Shaping a minibinder for a Capnocytophaga LVIVD repeat protein

A tyrosine lies among the strands of our site, with nonpolar side chains for company, an arginine and an aspartate nearby, and a loop bearing a phenylalanine and a proline. The target is an LVIVD repeat-containing protein from Capnocytophaga, or possibly one domain of it.

Here is the target: MKIYLFFTLMSFALFSCPHSRDGIYYSTYEPEIMERSAFENSITLVKTSGNASVKNAGKIYLKDSYMFIGDTNKGFYIYDNSNPEKPELKAFLKIPGATDLAIRGDVMYVNQAVDLAAFSFDISQNKITIYDRIRNTFPVLRSPDGYYPVSSEGKVVVDWHKKVKNN

And here is the starting minibinder: SDQERLEFIKGMLIAAVIWKGKIPVFMNVVFNSLKEKLKKFDPDNPLVKEIKELIKILRKILKELYGDNFDQQ

Computed backbone of the complex, before any changes:
């Protein structure tokens, strides 16, 4: 029986990640977690009026008559920019965990937390079409103060928020 | 169609290279995942051959630019 070799392999695995597993315990933030199935079905389109303003503007993307303004880990505001003097907010593309966007033709590619997804949207039909997904491609989302989340099977960290004072 | 599905695969490869091209562990996950997806298509399809060749070329280029970590997936 190769018990010695088994223990040696276990020791290497433990040595590889000694301190990263304690991160969430010391963070001033709590992770926002979704079940994997809910996460994969979480890309939605929320029609909005032209009265809403962007409070935390992120990266800006321009494509044809659309303007996209990112809201880190939440999604993208979609403006009708066909009259550049009067951009009109049309919708919020809700994408939990979204950080990066690329646009090729009519297809959107998103870094959604740990996944890479390809999709399209149709505002008039209020429709999202998911074309493909590569799961667990990118690093887990660390807290804003630099800590790793505790590992959770079948769960995806999509954001972090400040801990609420429960005491 | 198969042509549309293969264009999505190519787009995912390009997007991943743009975002994480210098990070070998992530790119190797992308390369391996896309190679598995390509098995579901006719291997004689010209776009399948193009994407496979692009993966091969990108793997070589990224290894040369960013070091041996691409071999240690």
């Amino acid at each position: 029986m190769k018990i010695y070799l088994f223990f040696t392999l276990m020791s290497f695995a433990l040595f590889s990640c000694p301190h990263s597993r304690d991160g969430i315990y010391y963070s001033t933030y709590e992770p926002e977690i979704m079940e994997r199935s809910a996460f994969e079905n979480s890309i939605t389109l929320v029609k909005t009026s032209g009265n809403a303003s962007v409070k935390n503007a992120g990266k800006i993307y321009l494509k044809d008559s659309y303007m996209f303004i990112g809201d880190t880990n939440k999604g993208f505001y979609i403006y009708d920019n066909s009259n550049p003097e009067k951009p009109e907010l049309k919708a919020f593309l809700k994408i939990p965990g979204a950080t990066d966007l690329a646009i090729r033709g009519d297809v959107m590619y998103v870094n959604q937390a740990v996944d890479l997804a390809a999709f399209s949207f149709d505002i008039s039909q209020n429709k999202i079409t998911i074309y493909d997904r590569i799961r667990n491609t990118f690093p887990v989302l660390r807290s804003p103060d630099g800590y790793y989340p505790v590992s959770s099977e079948g769960k995806v960290v999509v954001d972090w928020h400040k801990k609420v004072k429960n005491n | 169609s198969d042509q549309e599905r293969l264009e999505f695969i190519k787009g995912m490869l390009i997007a991943a290279v743009i975002w994480k091209g210098k990070i070998p562990v992530f790119m190797n996950v992308v390369f391996n995942s896309l190679k598995e997806k390509l098995k579901k298509f006719d291997p004689d399809n010209p776009l399948v051959k193009e994407i496979k060749e692009l993966i091969k070329i990108l793997r070589k280029i990224l290894k040369e630019l960013y070091g041996d970590n691409f071999d240690q997936q």

The structures and outcomes we will see are model predictions, and experiments might tell a different story.

The binder has 73 residues, so any residue numbered 100 or above is the target's. Its first helix lays F8, M12, A15 and W19 along the strands around Y109, the loop residue F26 meets F138 and P139, and its second helix covers D132, I134 and T137. We compare each mutant with the working design, the best one so far.

We begin with E7R and S33A, and computed binding stays about level. The binder's E7 only grazes the target's R104 and Y109, and arginine still grazes Y109. On the second helix, alanine rests against I134 as serine did, so little is gained or lost.

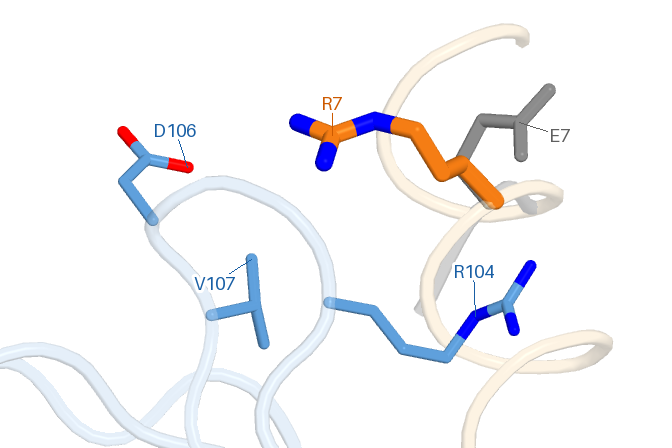
E7R near the target's R104, D106 and V107, with the old side chain gray, the new one orange and target residues blue, as in all the close-ups. These views use one predicted model apiece and draw its polar contacts as dashes; only those that persist from model to model count as bonds in the text.

With G11E and S33V, the design ranks worse, and the model cannot place it reliably. G11, on the first helix, lies just within reach of R104 and Y109, while S33 touches I134. Both replacements are bulkier, so crowding is plausible, but we cannot say which matters.

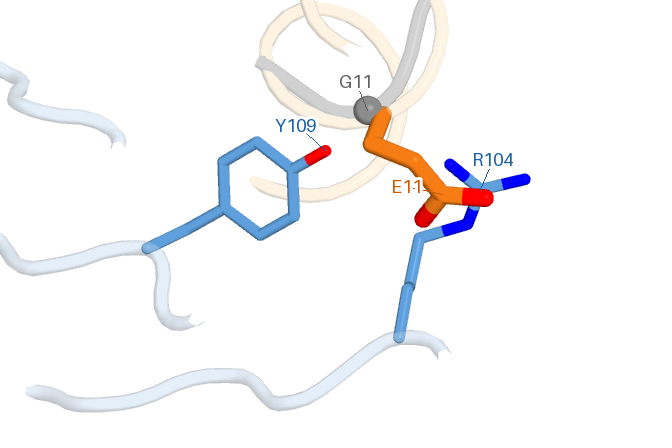
G11E beside the target's R104 and Y109, with the mutant laid onto the earlier pose.

F8S with G11D is predicted to weaken binding, again leaving the pose uncertain. Serine gives up the ring that covered the target's V107 and Y131, and aspartate brings a charge close to Y109. Either could be costly on this nonpolar surface.

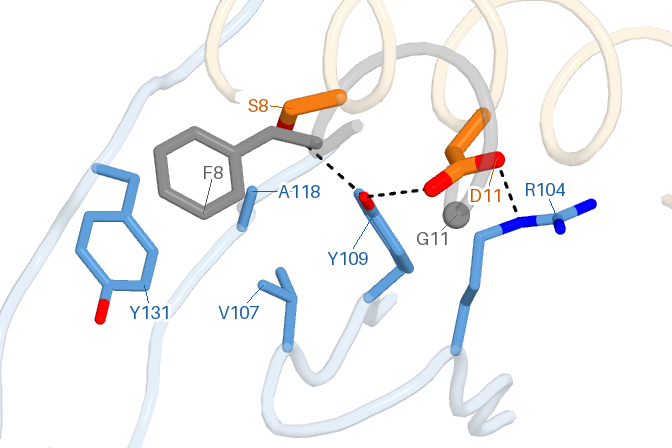
G11D and F8S among the target's R104, V107, Y109, A118 and Y131.

Moving to the second helix, we try L34H and K37Q, and the mutant is expected to be a weaker binder. No dependable pose emerges. Histidine is a more polar partner for the target's I134 than leucine, and neutral glutamine cannot reproduce the lysine's salt bridge with D132.

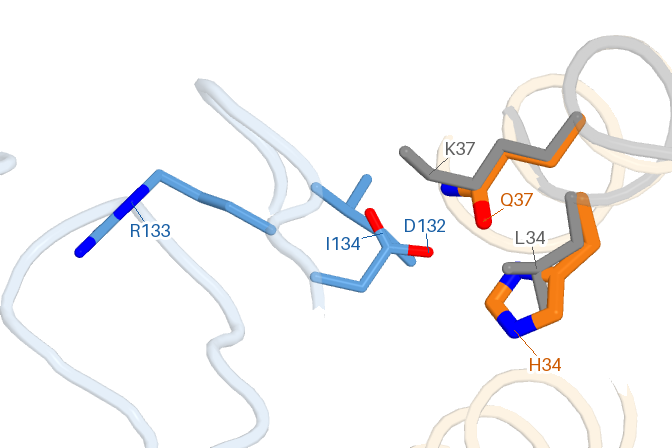
K37Q and L34H by the target's D132, R133 and I134, with the mutant laid onto the earlier pose.

F8R, M12L and W19E together make the design less likely to bind, by the model, which finds no settled placement. These positions cover much of the site, with W19 spreading from D100 and L101 across Y109 and L116 to F138. Exchanging two aromatic rings for charges probably strips away a good deal of nonpolar contact, and it obscures any effect of the leucine.

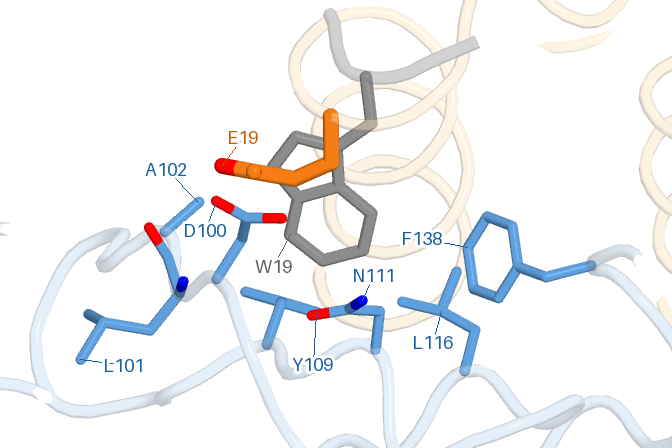
W19E amid the target's D100, L101, A102, Y109, N111, L116 and F138.

Next come F8I and F70L, and computed binding goes up sharply. Isoleucine meets the same V107 and Y131 as phenylalanine, and the loop position 70 makes no lasting contact with either side chain. A more compact residue at 8 may let the helix settle closer, though the contacts alone do not explain the gain or separate the mutations. This becomes the working design. In its model, the binder's E7 forms a salt bridge with R104, and K10 and I14 also lie by that arginine.

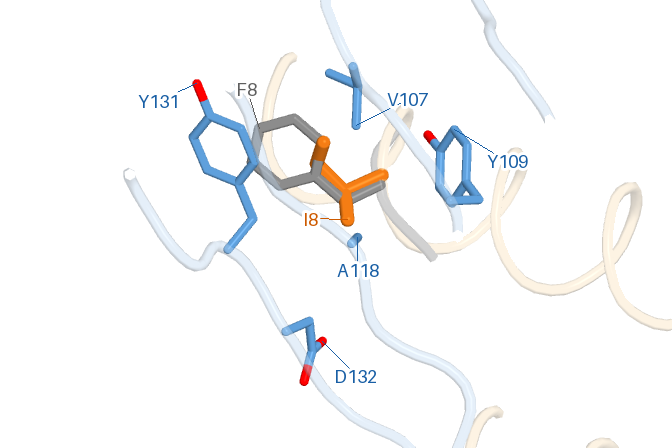
F8I near the target's V107, Y109, A118, Y131 and D132.

The combination I8R, I14L and L34K ranks far worse and has no trustworthy pose. Leucine at 14, next to R104, is a conservative exchange. The likelier trouble is the positive charge placed where I8 met V107 and Y131, or where L34 met I134.

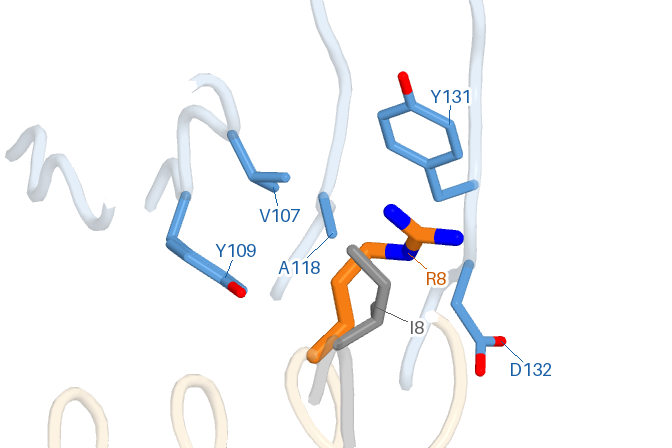
I8R near the target's V107, Y109, A118, Y131 and D132, with the mutant laid onto the earlier pose.

E7A and I9T, both on the first helix, are predicted to weaken binding greatly. Alanine loses the glutamate's salt bridge and backbone hydrogen bond with R104, and only brushes Y109. Threonine gives up a faint contact with D132. The lost charge pair may matter in this pose, but threonine could also disturb the binder's own packing.

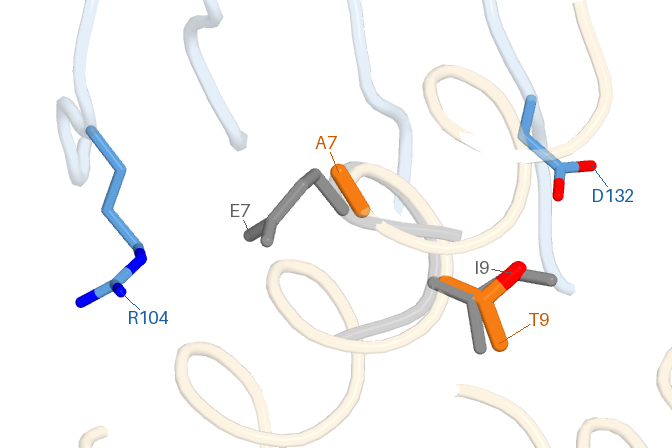
E7A and I9T with the target's R104 and D132.

With K10T, M12T and S33V, computed binding goes down steeply. The binder's methionine stretched across Y109, L116, A118 and D132 through I134, whereas threonine reaches only L116 and I134. That shrinkage seems the likeliest cause, since valine still meets I134 and K10T removes a positive charge from beside R104.

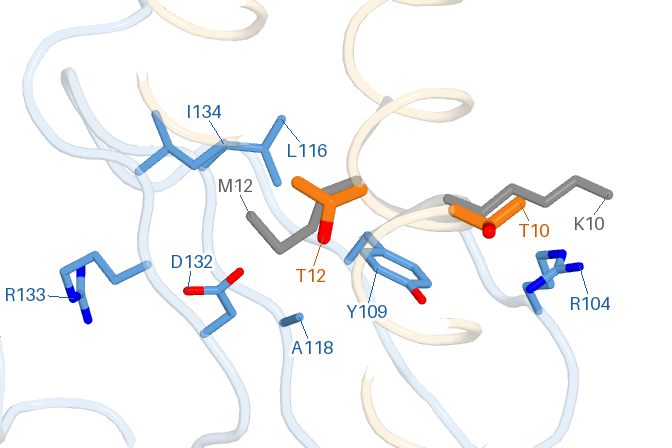
M12T and K10T with the target's R104, Y109, L116, A118, D132, R133 and I134.

Pair I8M with K10E, and we expect a much weaker binder. Glutamate does form a salt bridge with the target's R104, but E7 loses its own and I14 loses touch with the arginine. Methionine leaves V107 for A118, keeps Y131 and makes a backbone hydrogen bond to Y109. The new contacts apparently fail to repay those they displace.

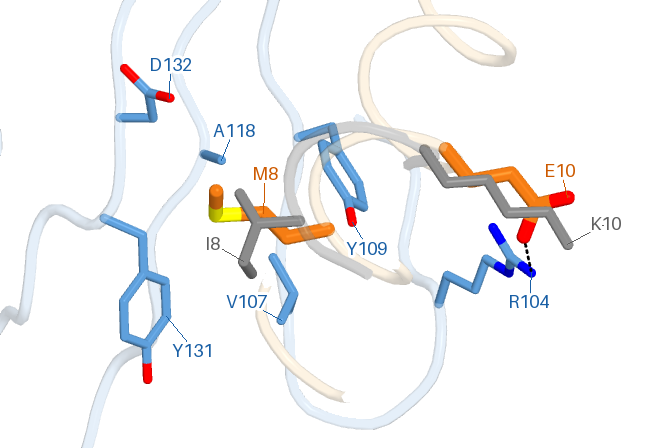
I8M and K10E with the target's R104, V107, Y109, A118, Y131 and D132.

K10L, M12Y and S33Q leave the ranking essentially unchanged. Leucine lies against R104, and tyrosine covers much of the methionine's patch while hydrogen bonding to D132 and the backbone there and at R133. Glutamine bonds to T137 and the backbone of R135. Meanwhile the binder's L34 leaves I134, and K37 shifts its packing from D132 to I134. Gains and losses may cancel, and we keep the working design.

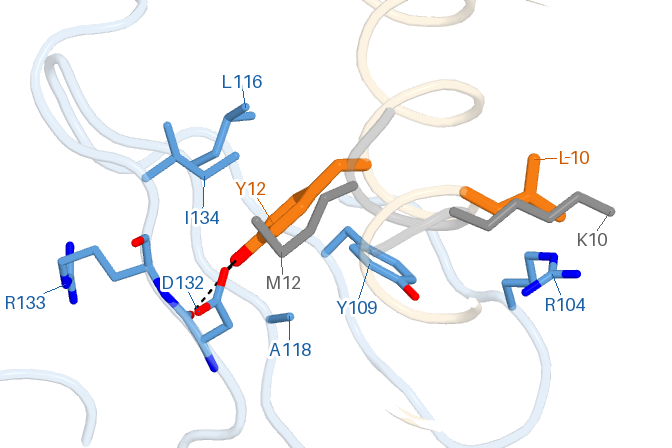
M12Y and K10L with the target's R104, Y109, L116, A118, D132, R133 and I134.

M12K with L34V is far less likely to bind, by the model, and its placement is unresolved. Lysine is long like methionine, but it carries a charge into the patch around L116 and A118. Valine shortens the reach toward I134, so both mutations are suspects.

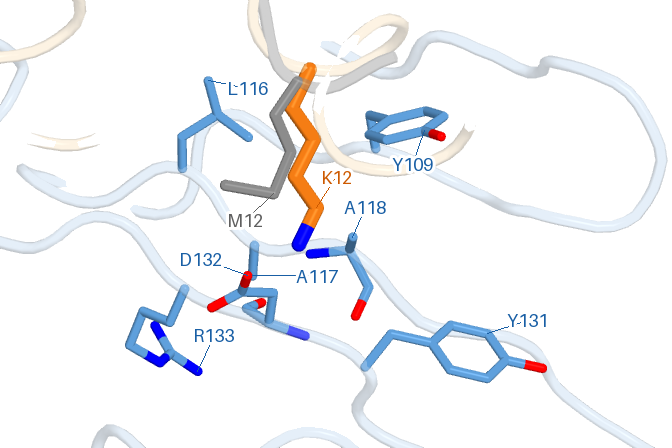
M12K by the target's Y109, L116, A117, A118, Y131, D132 and R133, with the mutant laid onto the earlier pose.

Now take K10E, I14E and K20I, a mutant that ranks worse. Both new glutamates form salt bridges with R104, while E7's bridge disappears. Position 20 lets go of F138, which the binder's I23 picks up. Clustering acids around one arginine may offer little, as they repel each other and are costly to pull out of water.

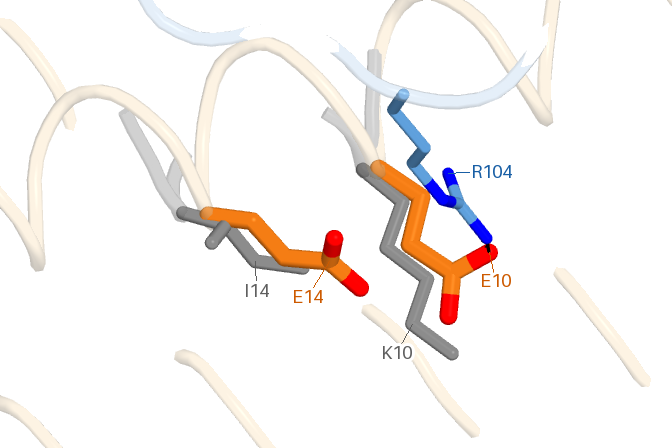
I14E and K10E around the target's R104.

For K20L, F26V and K37S, predicted binding hardly moves. Leucine keeps F138 and adds T137, valine retains T137 but releases F138 and P139, and serine abandons the salt bridge with D132. So F26 and K37 seem replaceable, at least in this company. These mutations are not carried forward.

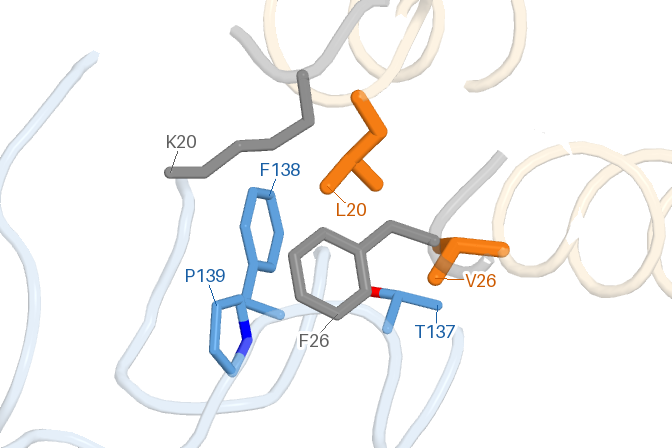
K20L and F26V beside the target's T137, F138 and P139.

G11I and W19N send computed binding far down, with no convincing pose. Asparagine is too small and polar to cover the tryptophan's broad footprint, and isoleucine adds branched bulk close to Y109. As before, W19 changes alongside another position, so its importance remains an inference.

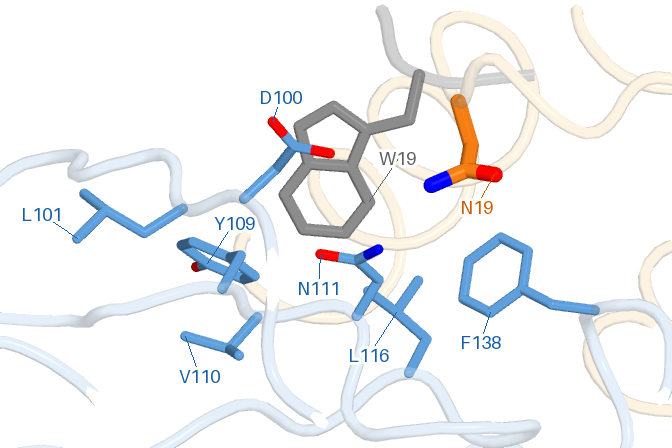
W19N amid the target's D100, L101, Y109, V110, N111, L116 and F138.

A mutant carrying E7I, M12I and L34R is expected to be a far weaker binder, and the model cannot settle where it sits. It removes the acid that paired with R104, shortens the side chain lying across Y109 and L116, and puts a charge at the I134 contact. Any of these could contribute.

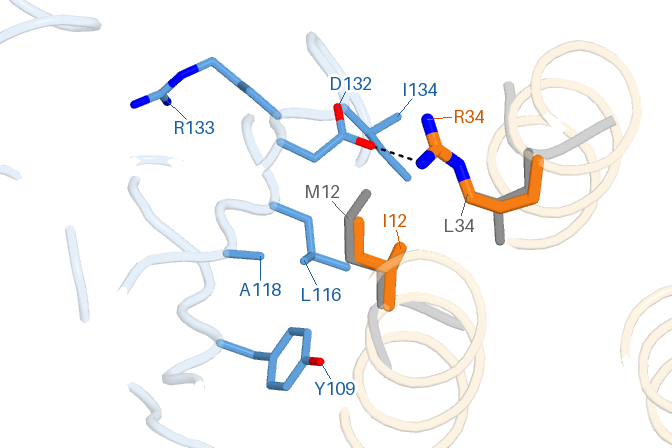
M12I and L34R with the target's Y109, L116, A118, D132, R133 and I134.

G11Q, V29R and K37E are predicted to weaken binding. Glutamine hydrogen bonds to R104 and lies against Y109, so position 11 can physically hold a side chain. Arginine moves from T137 to F138 and P139, bonding to the backbone of N136 and F138. However, E37 now faces the like-charged D132, E7 loses R104, and I8 slips off V107, which together may outweigh the additions.

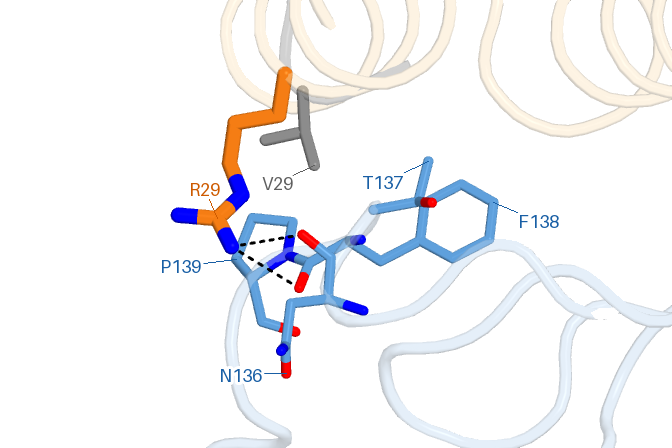
V29R by the target's N136, T137, F138 and P139, with the old binder laid onto the new pose.

With E7K, K10Q and K37A, the design ranks far worse. Its salt bridges to R104 and D132 both vanish, and glutamine only skims R104. A positive residue at 7 was tolerated in the starting design, where E7 had no bridge to lose, and K37 has been replaced without a net penalty. Perhaps the cost comes from losing E7's bridge in this pose, or both bridges together.

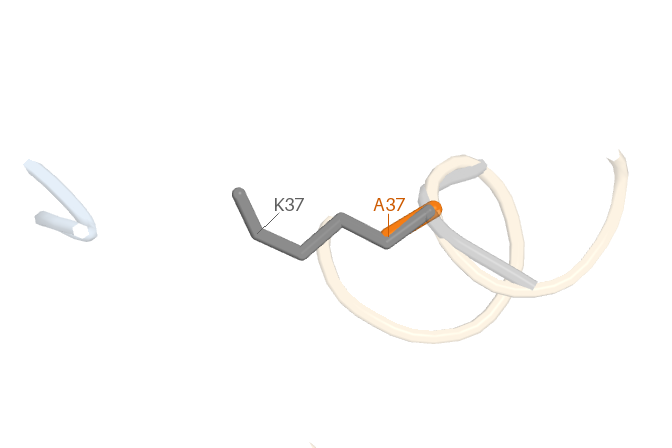
K37A, with the old binder laid onto the new pose and no target residue near enough to draw.

Then we have I8V, A15T and I23G, and the mutant is expected to be a much stronger binder. Valine keeps Y131 but leaves V107, threonine sits against Y109 as alanine did, and glycine makes no lasting contact. The loop after it gains ground: the binder's P24 meets P139, V25 meets F138, and F26 forms a backbone-to-backbone hydrogen bond with T137. Glycine's flexibility may allow this fit, although no mutation is tested alone. E7 loses its bonds to R104, so they are evidently dispensable here, and K10 no longer crowds that arginine.

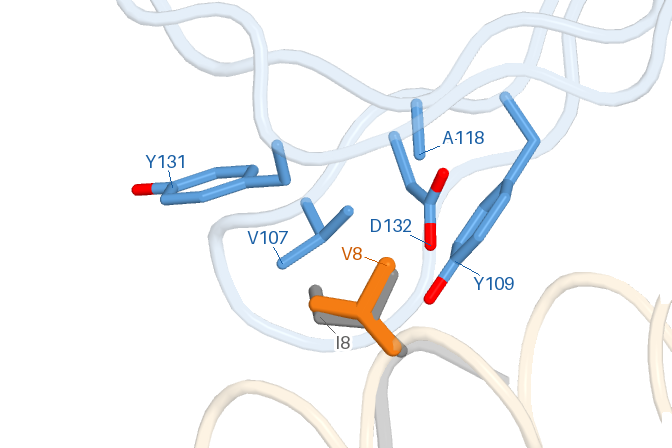
I8V near the target's V107, Y109, A118, Y131 and D132.

We keep this mutant, and it is the best overall. It carries F8V, A15T, I23G and F70L, ranks far better than the start, and has a confidently predicted interface.

Its sequence is: SDQERLEVIKGMLITAVIWKGKGPVFMNVVFNSLKEKLKKFDPDNPLVKEIKELIKILRKILKELYGDNLDQQ

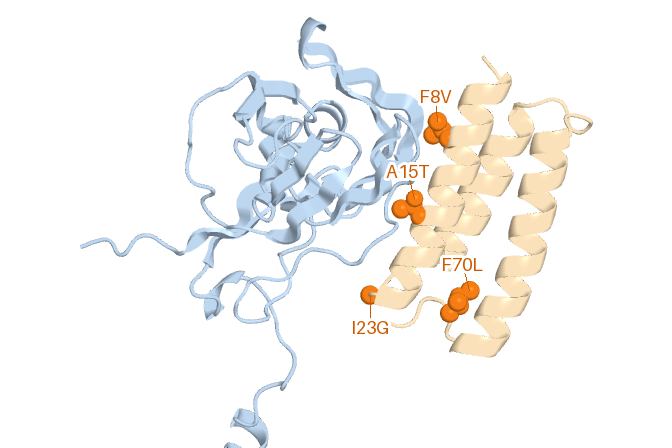
The whole final complex, with the target pale blue, the binder pale orange and side chains that differ from the start as orange spheres.

So what does this target want? Mostly, the predictions favor nonpolar side chains of the right size along the binder's first helix. They favor valine or isoleucine at 8 against Y131, a long uncharged residue at 12 across Y109, L116 and I134, a small one at 15, and tryptophan at 19. At 12, methionine serves and tyrosine appears tolerated. Beyond the helix, they favor glycine at 23 with P24, V25 and F26 lying along the target's T137 to P139, and then L34 against I134. K37 pairs with D132, though it seems less essential.

The predictions disfavor mutants with charges at 8, 12, 19 or 34, shorter side chains at 12, a replacement for G11, or an acid facing D132. Extra salt bridges to R104 bring no net predicted gain. Because the mutations always come in groups, these preferences are inferences, but together they suggest that a close fit to the strands and the neighboring loop counts for more than added polar contacts.